User: A phenylalanine on a strand of the target, a VOC domain-containing protein from Chloroflexota, offers its backbone to a nanobody. How does the rest of the binder sit?

Target: MLNKITGIIIWTDQLDIMVNFYKNLLGLTVHSIRPNFVTFDLGGERFNIGTHDKVFGMAKDPYRIMLNFEVDDIYEISNKLLANNISFLREPEKEHWGGLVATFSDPDGNILQLLQQK

Starting nanobody: QVKLEESGGGLVQAGGSLRLSCAASERNDNVVLDAWFRQAPGAEREFVAVILFFPPRTYYADSVKGRFTISRDNAKVTVYLQMNNLKREDTAVYFCAVLRRKRPGGRVYVETYWGQGTQVTVSS

Backbone model:
């Protein structure tokens, strides 16, 4: 039986731009840096970004797998992203169950979502 | 186009106070935030304070926390910067900025509008 997801890997052909976005705009903590592979710590799990021989360009199907990040202050992060020229598909909106959700893209066009619990 | 006009600058002794105003030709729910920046001679423009349109949270540069307060009066379409306990290093041209939403193609972006600046000079 599977117990949990212990990490993810995002492959890219623009490592520096992607790393800068997750590190400096989203505020992820760097765990380790290698020439073509950067690991962040997030919630006790590994969030990895690296280059791969078969990966080029923008996400081809950006809604296929959607990362959903829990945040303490969705307005603070969303306004920081807007101020740094990140466009939003959806700015923070209250869901019928009471939480807040916002939707935007990373530099490769992957669709990301923020979630603030009630 | 949104036009911004700063006022309230001038010469003040160290330890004194000034209140800057930033009047806008319009402010509505397309505003994301209002901010104050400053630029000393020979330096880069630096962040001072920001107030979000919604919710109206505020954030400050460490150098001004506890001394400066940003506020907004929606009826007067004006944002203020109350500067207390002024120090010589606060001497700069102060600029207000407004970030407004633009929605080309259904995505939300921002466009930044700047005022012309107002001089604040703090003497010993």
């Amino acid at each position: 039986m599977l117990n949990k997801i212990t990490g993810i890997i995002i492959w890219t052909d623009q490592l520096d731009i992607m790393v800068n976005f997750y590190k400096n705009l989203l505020g992820l903590t760097v765990h380790s840096i290698r020439p073509n592979f950067v690991t962040f710590d997030l919630g006790g799990e590994r969030f990895n970004i690296g280059t791969h021989d078969k990966v080029f360009g923008m996400a081809k199907d950006p809604y296929r797998i959607m990362l959903n990040f829990e945040v303490d202050d969705i307005y603070e992060i969303s306004n920081k992203l807007l101020a740094n020229n990140i466009s939003f598909l959806r700015e923070p909106e209250k869901e019928h169950w009471g939480g807040l959700v916002a939707t935007f893209s990373d530099p490769d066009g992957n669709i990301l979502q923020l979630l603030q619990q009630k | 186009q949104v036009k911004l006009e700063e006022s309230g600058g001038g010469l003040v002794q160290a330890g004194g106070s000034l209140r800057l105003s930033c009047a806008a030709s319009e402010r509505n729910d397309n505003v994301v935030l209002d901010a104050w920046f400053r630029q000393a001679p020979g330096a880069e423009r630096e962040f001072v304070a920001v107030i979000l349109f919604f919710p109206p949270r505020t954030y400050y540069a460490d150098s001004v926390k506890g001394r400066f307060t940003i506020s907004r009066d929606n009826a007067k379409v004006t944002v203020y910067l109350q500067m207390n306990n002024l120090k010589r290093e606060d001497t700069a041209v102060y600029f207000c900025a407004v970030l407004r939403r633009k929605r080309p193609g259904g995505r939300v972006y921002v466009e930044t509008y700047w005022g012309q600046g107002t001089q604040v000079t703090v003497s010993s």

Expert: All structures and outcomes here are computed, not measured. With each chain numbered sequentially, binder V108 makes backbone hydrogen bonds with that phenylalanine, F88. The binder's CDR3 also reaches target S87, L89, E91 and S105, plus L82 and A83 on a helix. Its CDR2 meets Y75, E76 and N79 on that helix and D73 just before it.

User: Each step edits the binder's incumbent, the best design so far. What do F54Y and R57K in CDR2 do?

Expert: The pair is predicted to be advantageous and gives the new incumbent. Lysine stays positive and keeps the salt bridge to target D73, while Y54 loses phenylalanine's packing on target Y75. Binder L52 now touches Y75, binder L33 reaches N79, and binder Y59 hydrogen-bonds to D73. These indirect gains may explain the result.

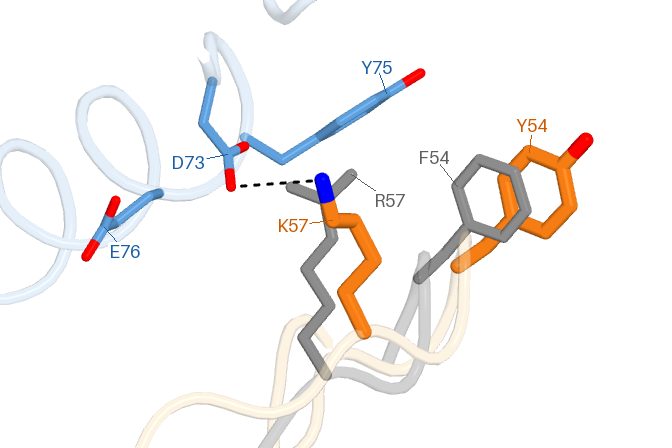
F54Y and R57K near target D73, Y75 and E76, with old side chains gray, new ones orange and target residues blue. Each close-up shows one of several predicted models, with close polar atoms joined by dashes; only those that persist from model to model count as bonds in the text.

User: And L33I in CDR1 with V110F in CDR3?

Expert: They are predicted to be severely damaging. L33 rests on target N79 and V110 on target L82, but the variant has no reliable placement. Isoleucine's earlier branching or phenylalanine's bulk may fit poorly against the helix.

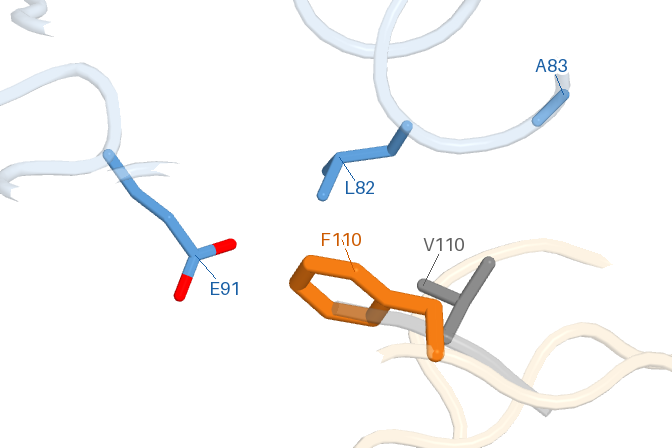
V110F overlaid on the incumbent's pose, near target L82, A83 and E91.

User: What about Y59F with R107I?

Expert: Heavy damage is predicted, with no dependable pose. Y59 hydrogen-bonds to target D73 and the E76 backbone, while R107 bonds to target S87 and S105 and lies against L89. Neither new side chain can make such hydrogen bonds, though either edit could be responsible.

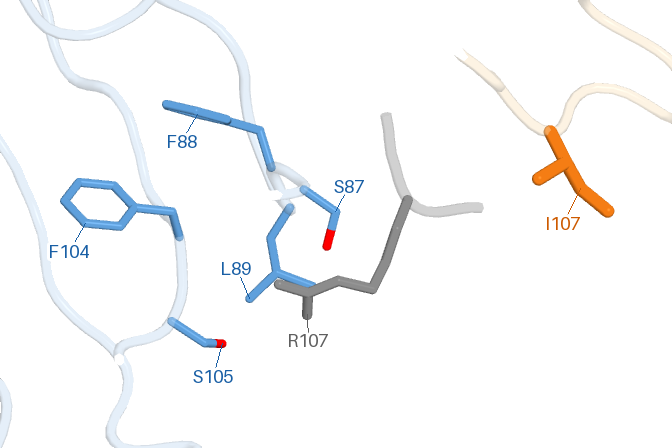
R107I overlaid on the incumbent's pose, near target S87, L89 and S105.

User: How do L33Y and Y109D fare?

Expert: This step is predicted to be very damaging, and its placement is uncertain. A large ring replaces the leucine against target N79, and a short acid replaces the ring covering target S87. Crowding or lost packing could be the cause.

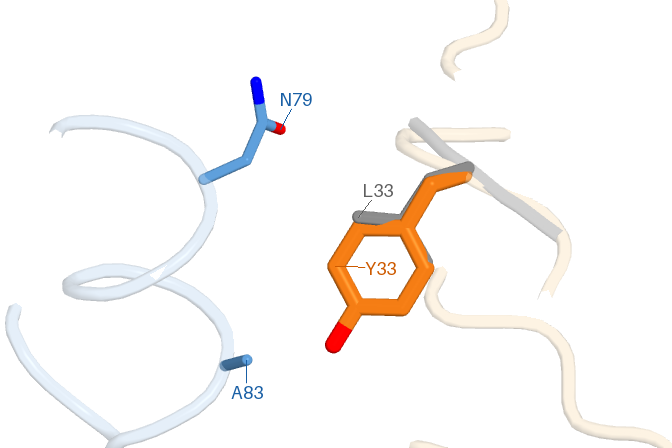
L33Y overlaid on the incumbent's pose, near target N79 and A83.

User: What follows from Y54W and Y59T?

Expert: The prediction is strongly damaging, without a convincing pose. Y54 has no stable contact to lose, whereas threonine is probably too short to copy Y59's contacts with target D73 and E76. Tryptophan's bulk may also contribute.

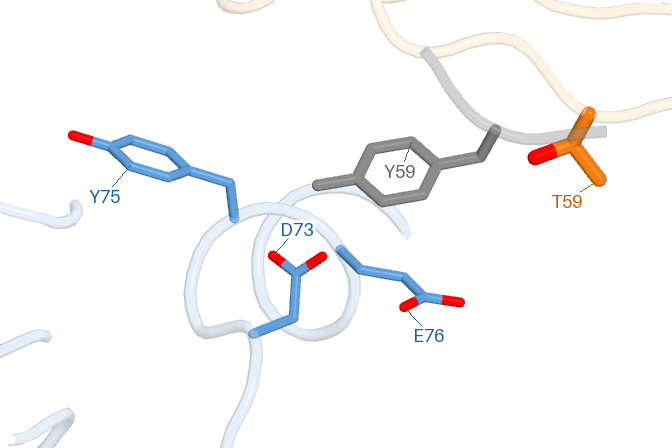
Y59T near target D73, Y75 and E76.

User: And R103D with Y109V, both in CDR3?

Expert: Together they are predicted to be severely damaging, leaving the binding mode unresolved. R103 forms a salt bridge with target E91, which aspartate would repel. Valine also offers target S87 less surface than tyrosine does.

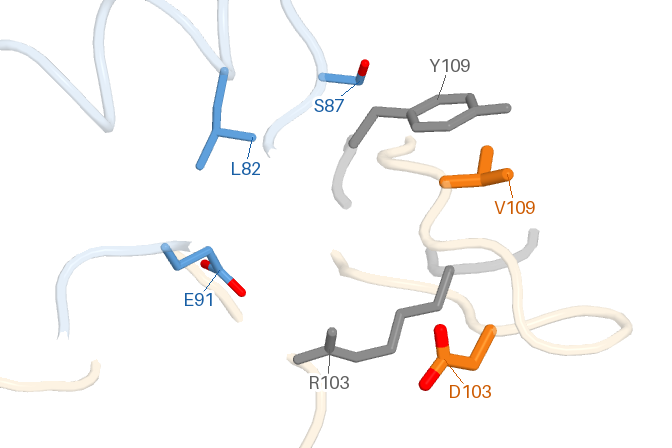
R103D and Y109V overlaid on the incumbent's pose, near target S87 and E91.

User: What happens with R107I and Y109S?

Expert: The combination is predicted to be highly damaging, although a pose survives. I107 still packs against target L89 but loses arginine's hydrogen bonds to S87 and S105, and S109 only grazes target S87. Greasy contact with L89 seems insufficient to offset these losses.

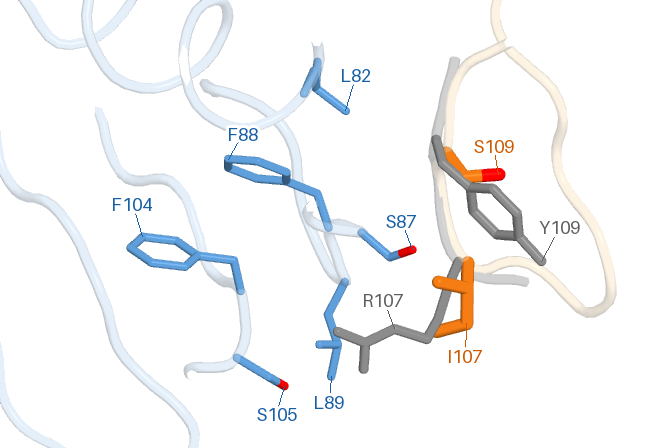
R107I and Y109S near target S87, L89 and S105.

User: How about Y59H with R103G?

Expert: These edits are predicted to be very damaging, and no trustworthy pose emerges. Histidine may not reach target D73 and E76 as tyrosine does. Glycine removes the salt bridge to target E91 and may loosen CDR3.

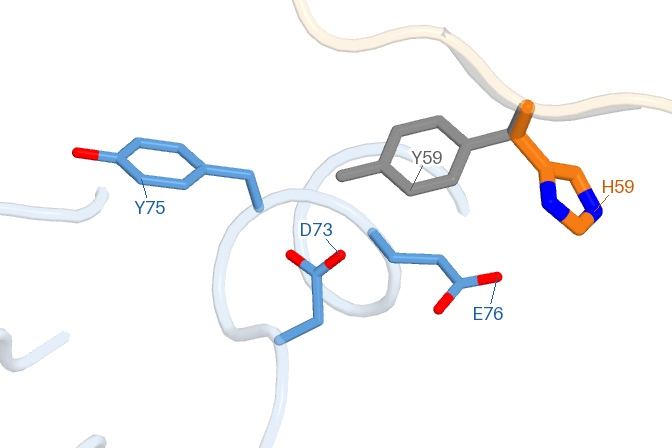
Y59H overlaid on the incumbent's pose, near target D73, Y75 and E76.

User: What do R103K and V108T do?

Expert: They are predicted to be advantageous, and both carry forward. K103 gives up the salt bridge and hardly meets target E91. Threonine, shaped like valine, keeps the backbone pairing with target F88 and the packing on E91, and adds a hydrogen bond to that glutamate. The new bond plausibly compensates, though neither edit appears alone.

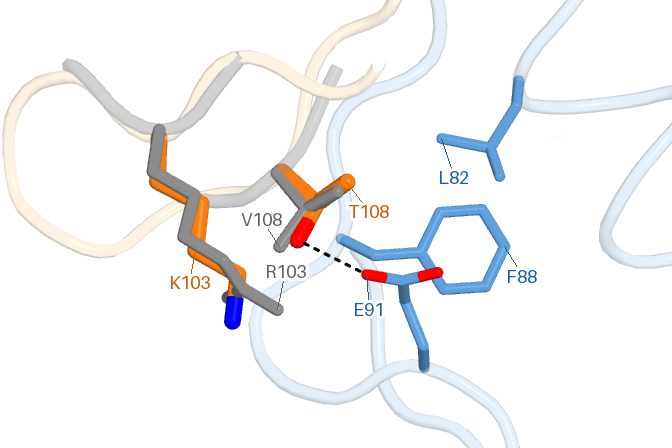
R103K and V108T near target F88 and E91.

User: And Y59F with R107K?

Expert: The predicted effect is severely damaging, with no credible placement. Phenylalanine lacks the hydroxyl that bonds to target D73. Lysine keeps the charge, but may not span target S87 and S105 as arginine's forked tip does.

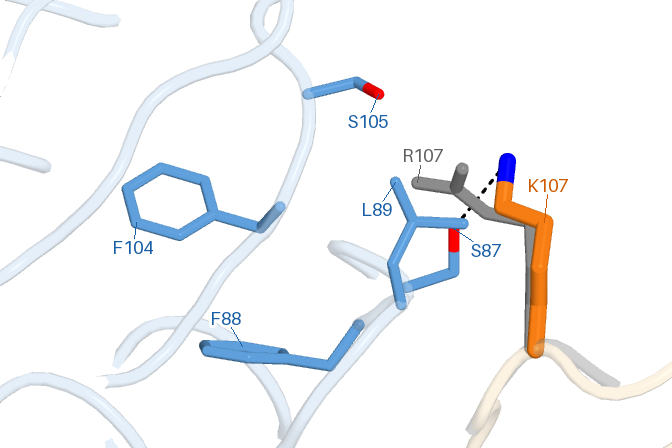
R107K near target S87, L89 and S105.

User: What comes of L52G and F53L in CDR2, with L99M in CDR3?

Expert: The trio is predicted to be advantageous and makes a new incumbent. G52 abandons target Y75 and scarcely touches N79, position 53 still has no lasting contact, and M99 keeps leucine's packing on target A83. Binder L33 gains L82 and A83, and framework F47 gains N84, while binder Y59 leaves D73 and binder R101 stops packing on E91. Removing the leucine at 52 may let the binder settle differently on the helix.

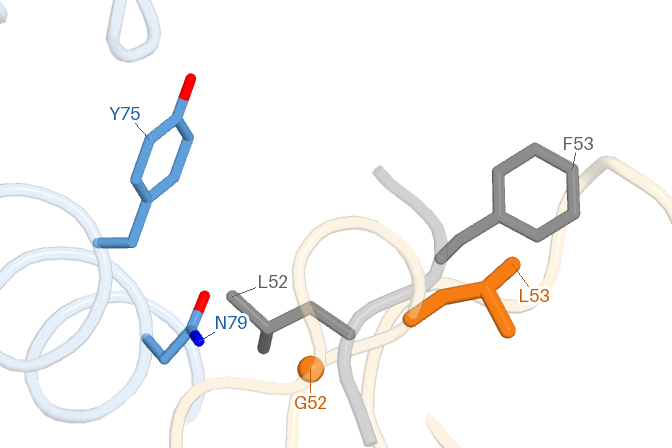
L52G and F53L near target Y75 and N79.

User: What about L33T, P55I and R107K?

Expert: This set is predicted to be highly damaging, and the pose becomes doubtful. Threonine offers less nonpolar surface than L33 to target N79, L82 and A83. Isoleucine replaces the rigid proline against target Y75, and lysine again puts the bonds to S87 and S105 at risk.

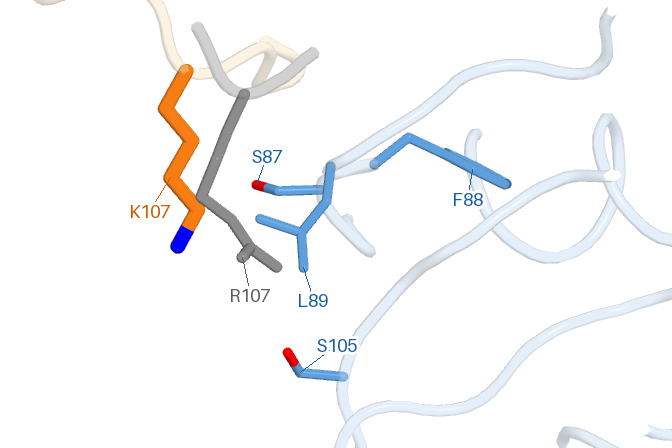
R107K near target S87, F88, L89 and S105.

User: And M99V with R101W?

Expert: Severe damage is predicted, with no settled pose. Valine may fall short of target A83, which methionine touches, and tryptophan cannot replace arginine's salt bridge to target E91.

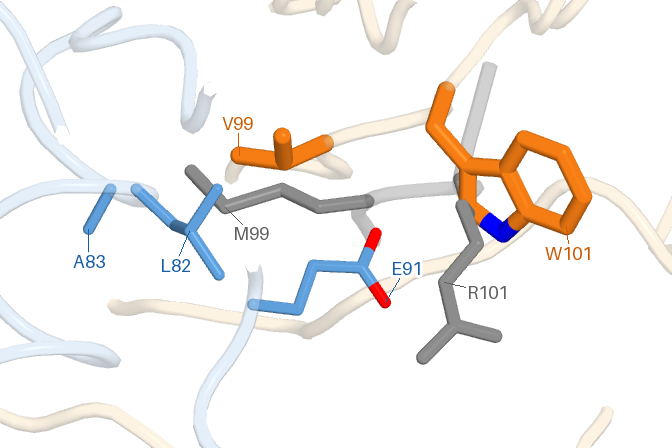
M99V and R101W near target A83 and E91.

User: How do L33N, K57R and T108S turn out?

Expert: They are predicted to be strongly damaging, and placement is unreliable. Asparagine makes the contact with target L82 and A83 polar, and serine drops a methyl beside target E91. K57 now lies along target D73, Y75 and E76, with a backbone bond to N79. Arginine could keep its salt bridge to D73 but might fit differently.

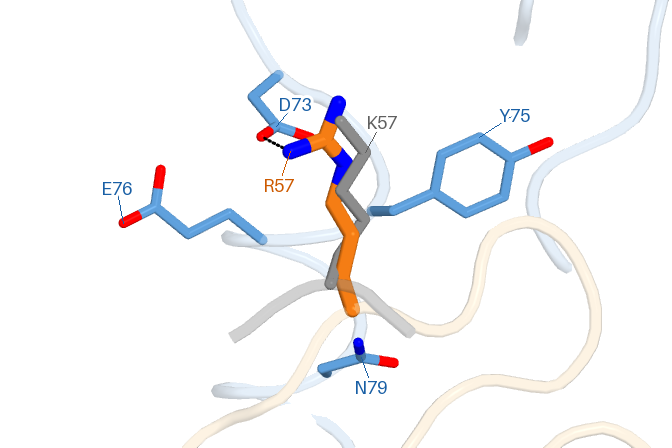
K57R near target D73, Y75, E76 and N79.

User: What do L33V and Y59F do together?

Expert: This step is predicted to be advantageous, so both edits join the incumbent. V33 keeps target N79 and A83 but releases L82. F59 still rests on target E76 and K80, losing tyrosine's I77 contact and hydrogen bond to K80. Binder R101 packs on E91 again, binder V110 gains N85, and binder F47 leaves N84. These contacts don't clearly explain the gain. Y59F's earlier setbacks may reflect the accompanying R107 edits, or the D73 bond that tyrosine makes in those earlier incumbents.

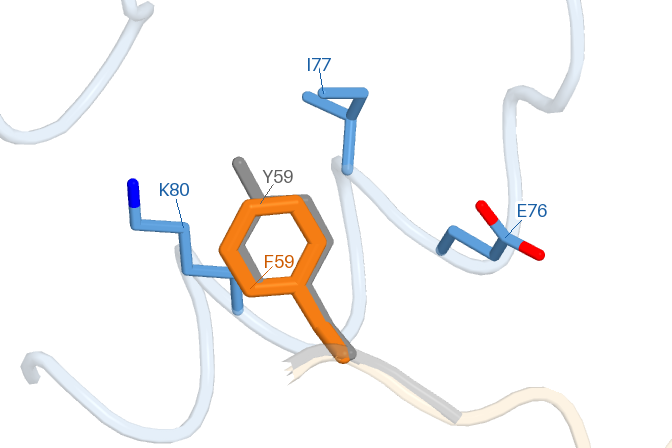
Y59F near target E76, I77 and K80.

User: And N30D in CDR1 with P55R?

Expert: The pair is predicted to be very damaging. Position 30 has no steady contact either way. R55 keeps proline's packing on target Y75 and adds hydrogen bonds to Y75 and, through backbone, N79. Contacts don't explain the decline, but losing proline's rigidity might.

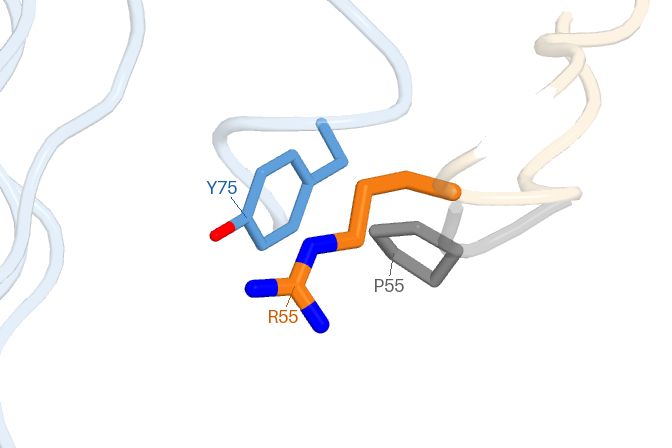
P55R beside target Y75.

User: Which design is best overall?

Expert: The one that adds L33V and Y59F. It has a confidently modelled interface and is predicted to be far better than the start.

Final nanobody: QVKLEESGGGLVQAGGSLRLSCAASERNDNVVVDAWFRQAPGAEREFVAVIGLYPPKTFYADSVKGRFTISRDNAKVTVYLQMNNLKREDTAVYFCAVMRRKKPGGRTYVETYWGQGTQVTVSS

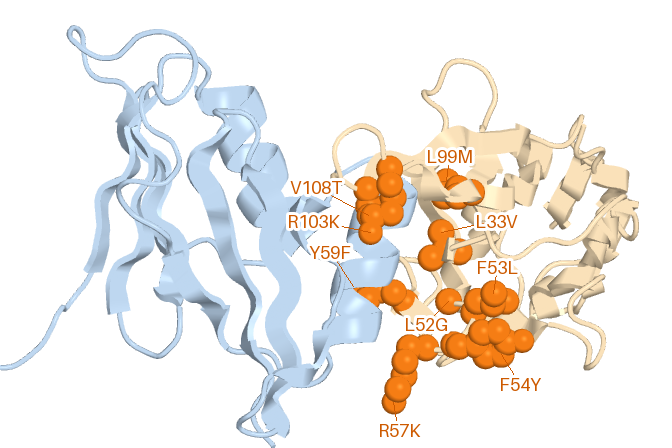
The final complex, with the target pale blue, the binder pale orange and side chains changed from the start as orange spheres.

User: So what does this target want from a binder?

Expert: Edits come in groups, so individual preferences are inferences. Along the target's strand, the predictions favor binder R107 bonding to S87 and S105, Y109 covering S87, and T108 pairing with F88 while bonding to E91. They also favor positive charges facing the target's acids, with R101 at E91 and K57 at D73.

Against the helix, they favor nonpolar binder side chains: V33, V50 and M99 around A83, V110 on L82, P55 on Y75, and a phenylalanine or tyrosine at 59 over E76, with room left by G52. They argue against replacing R107 or P55, shrinking Y109, putting polar residues at 33, or placing an acid near target E91.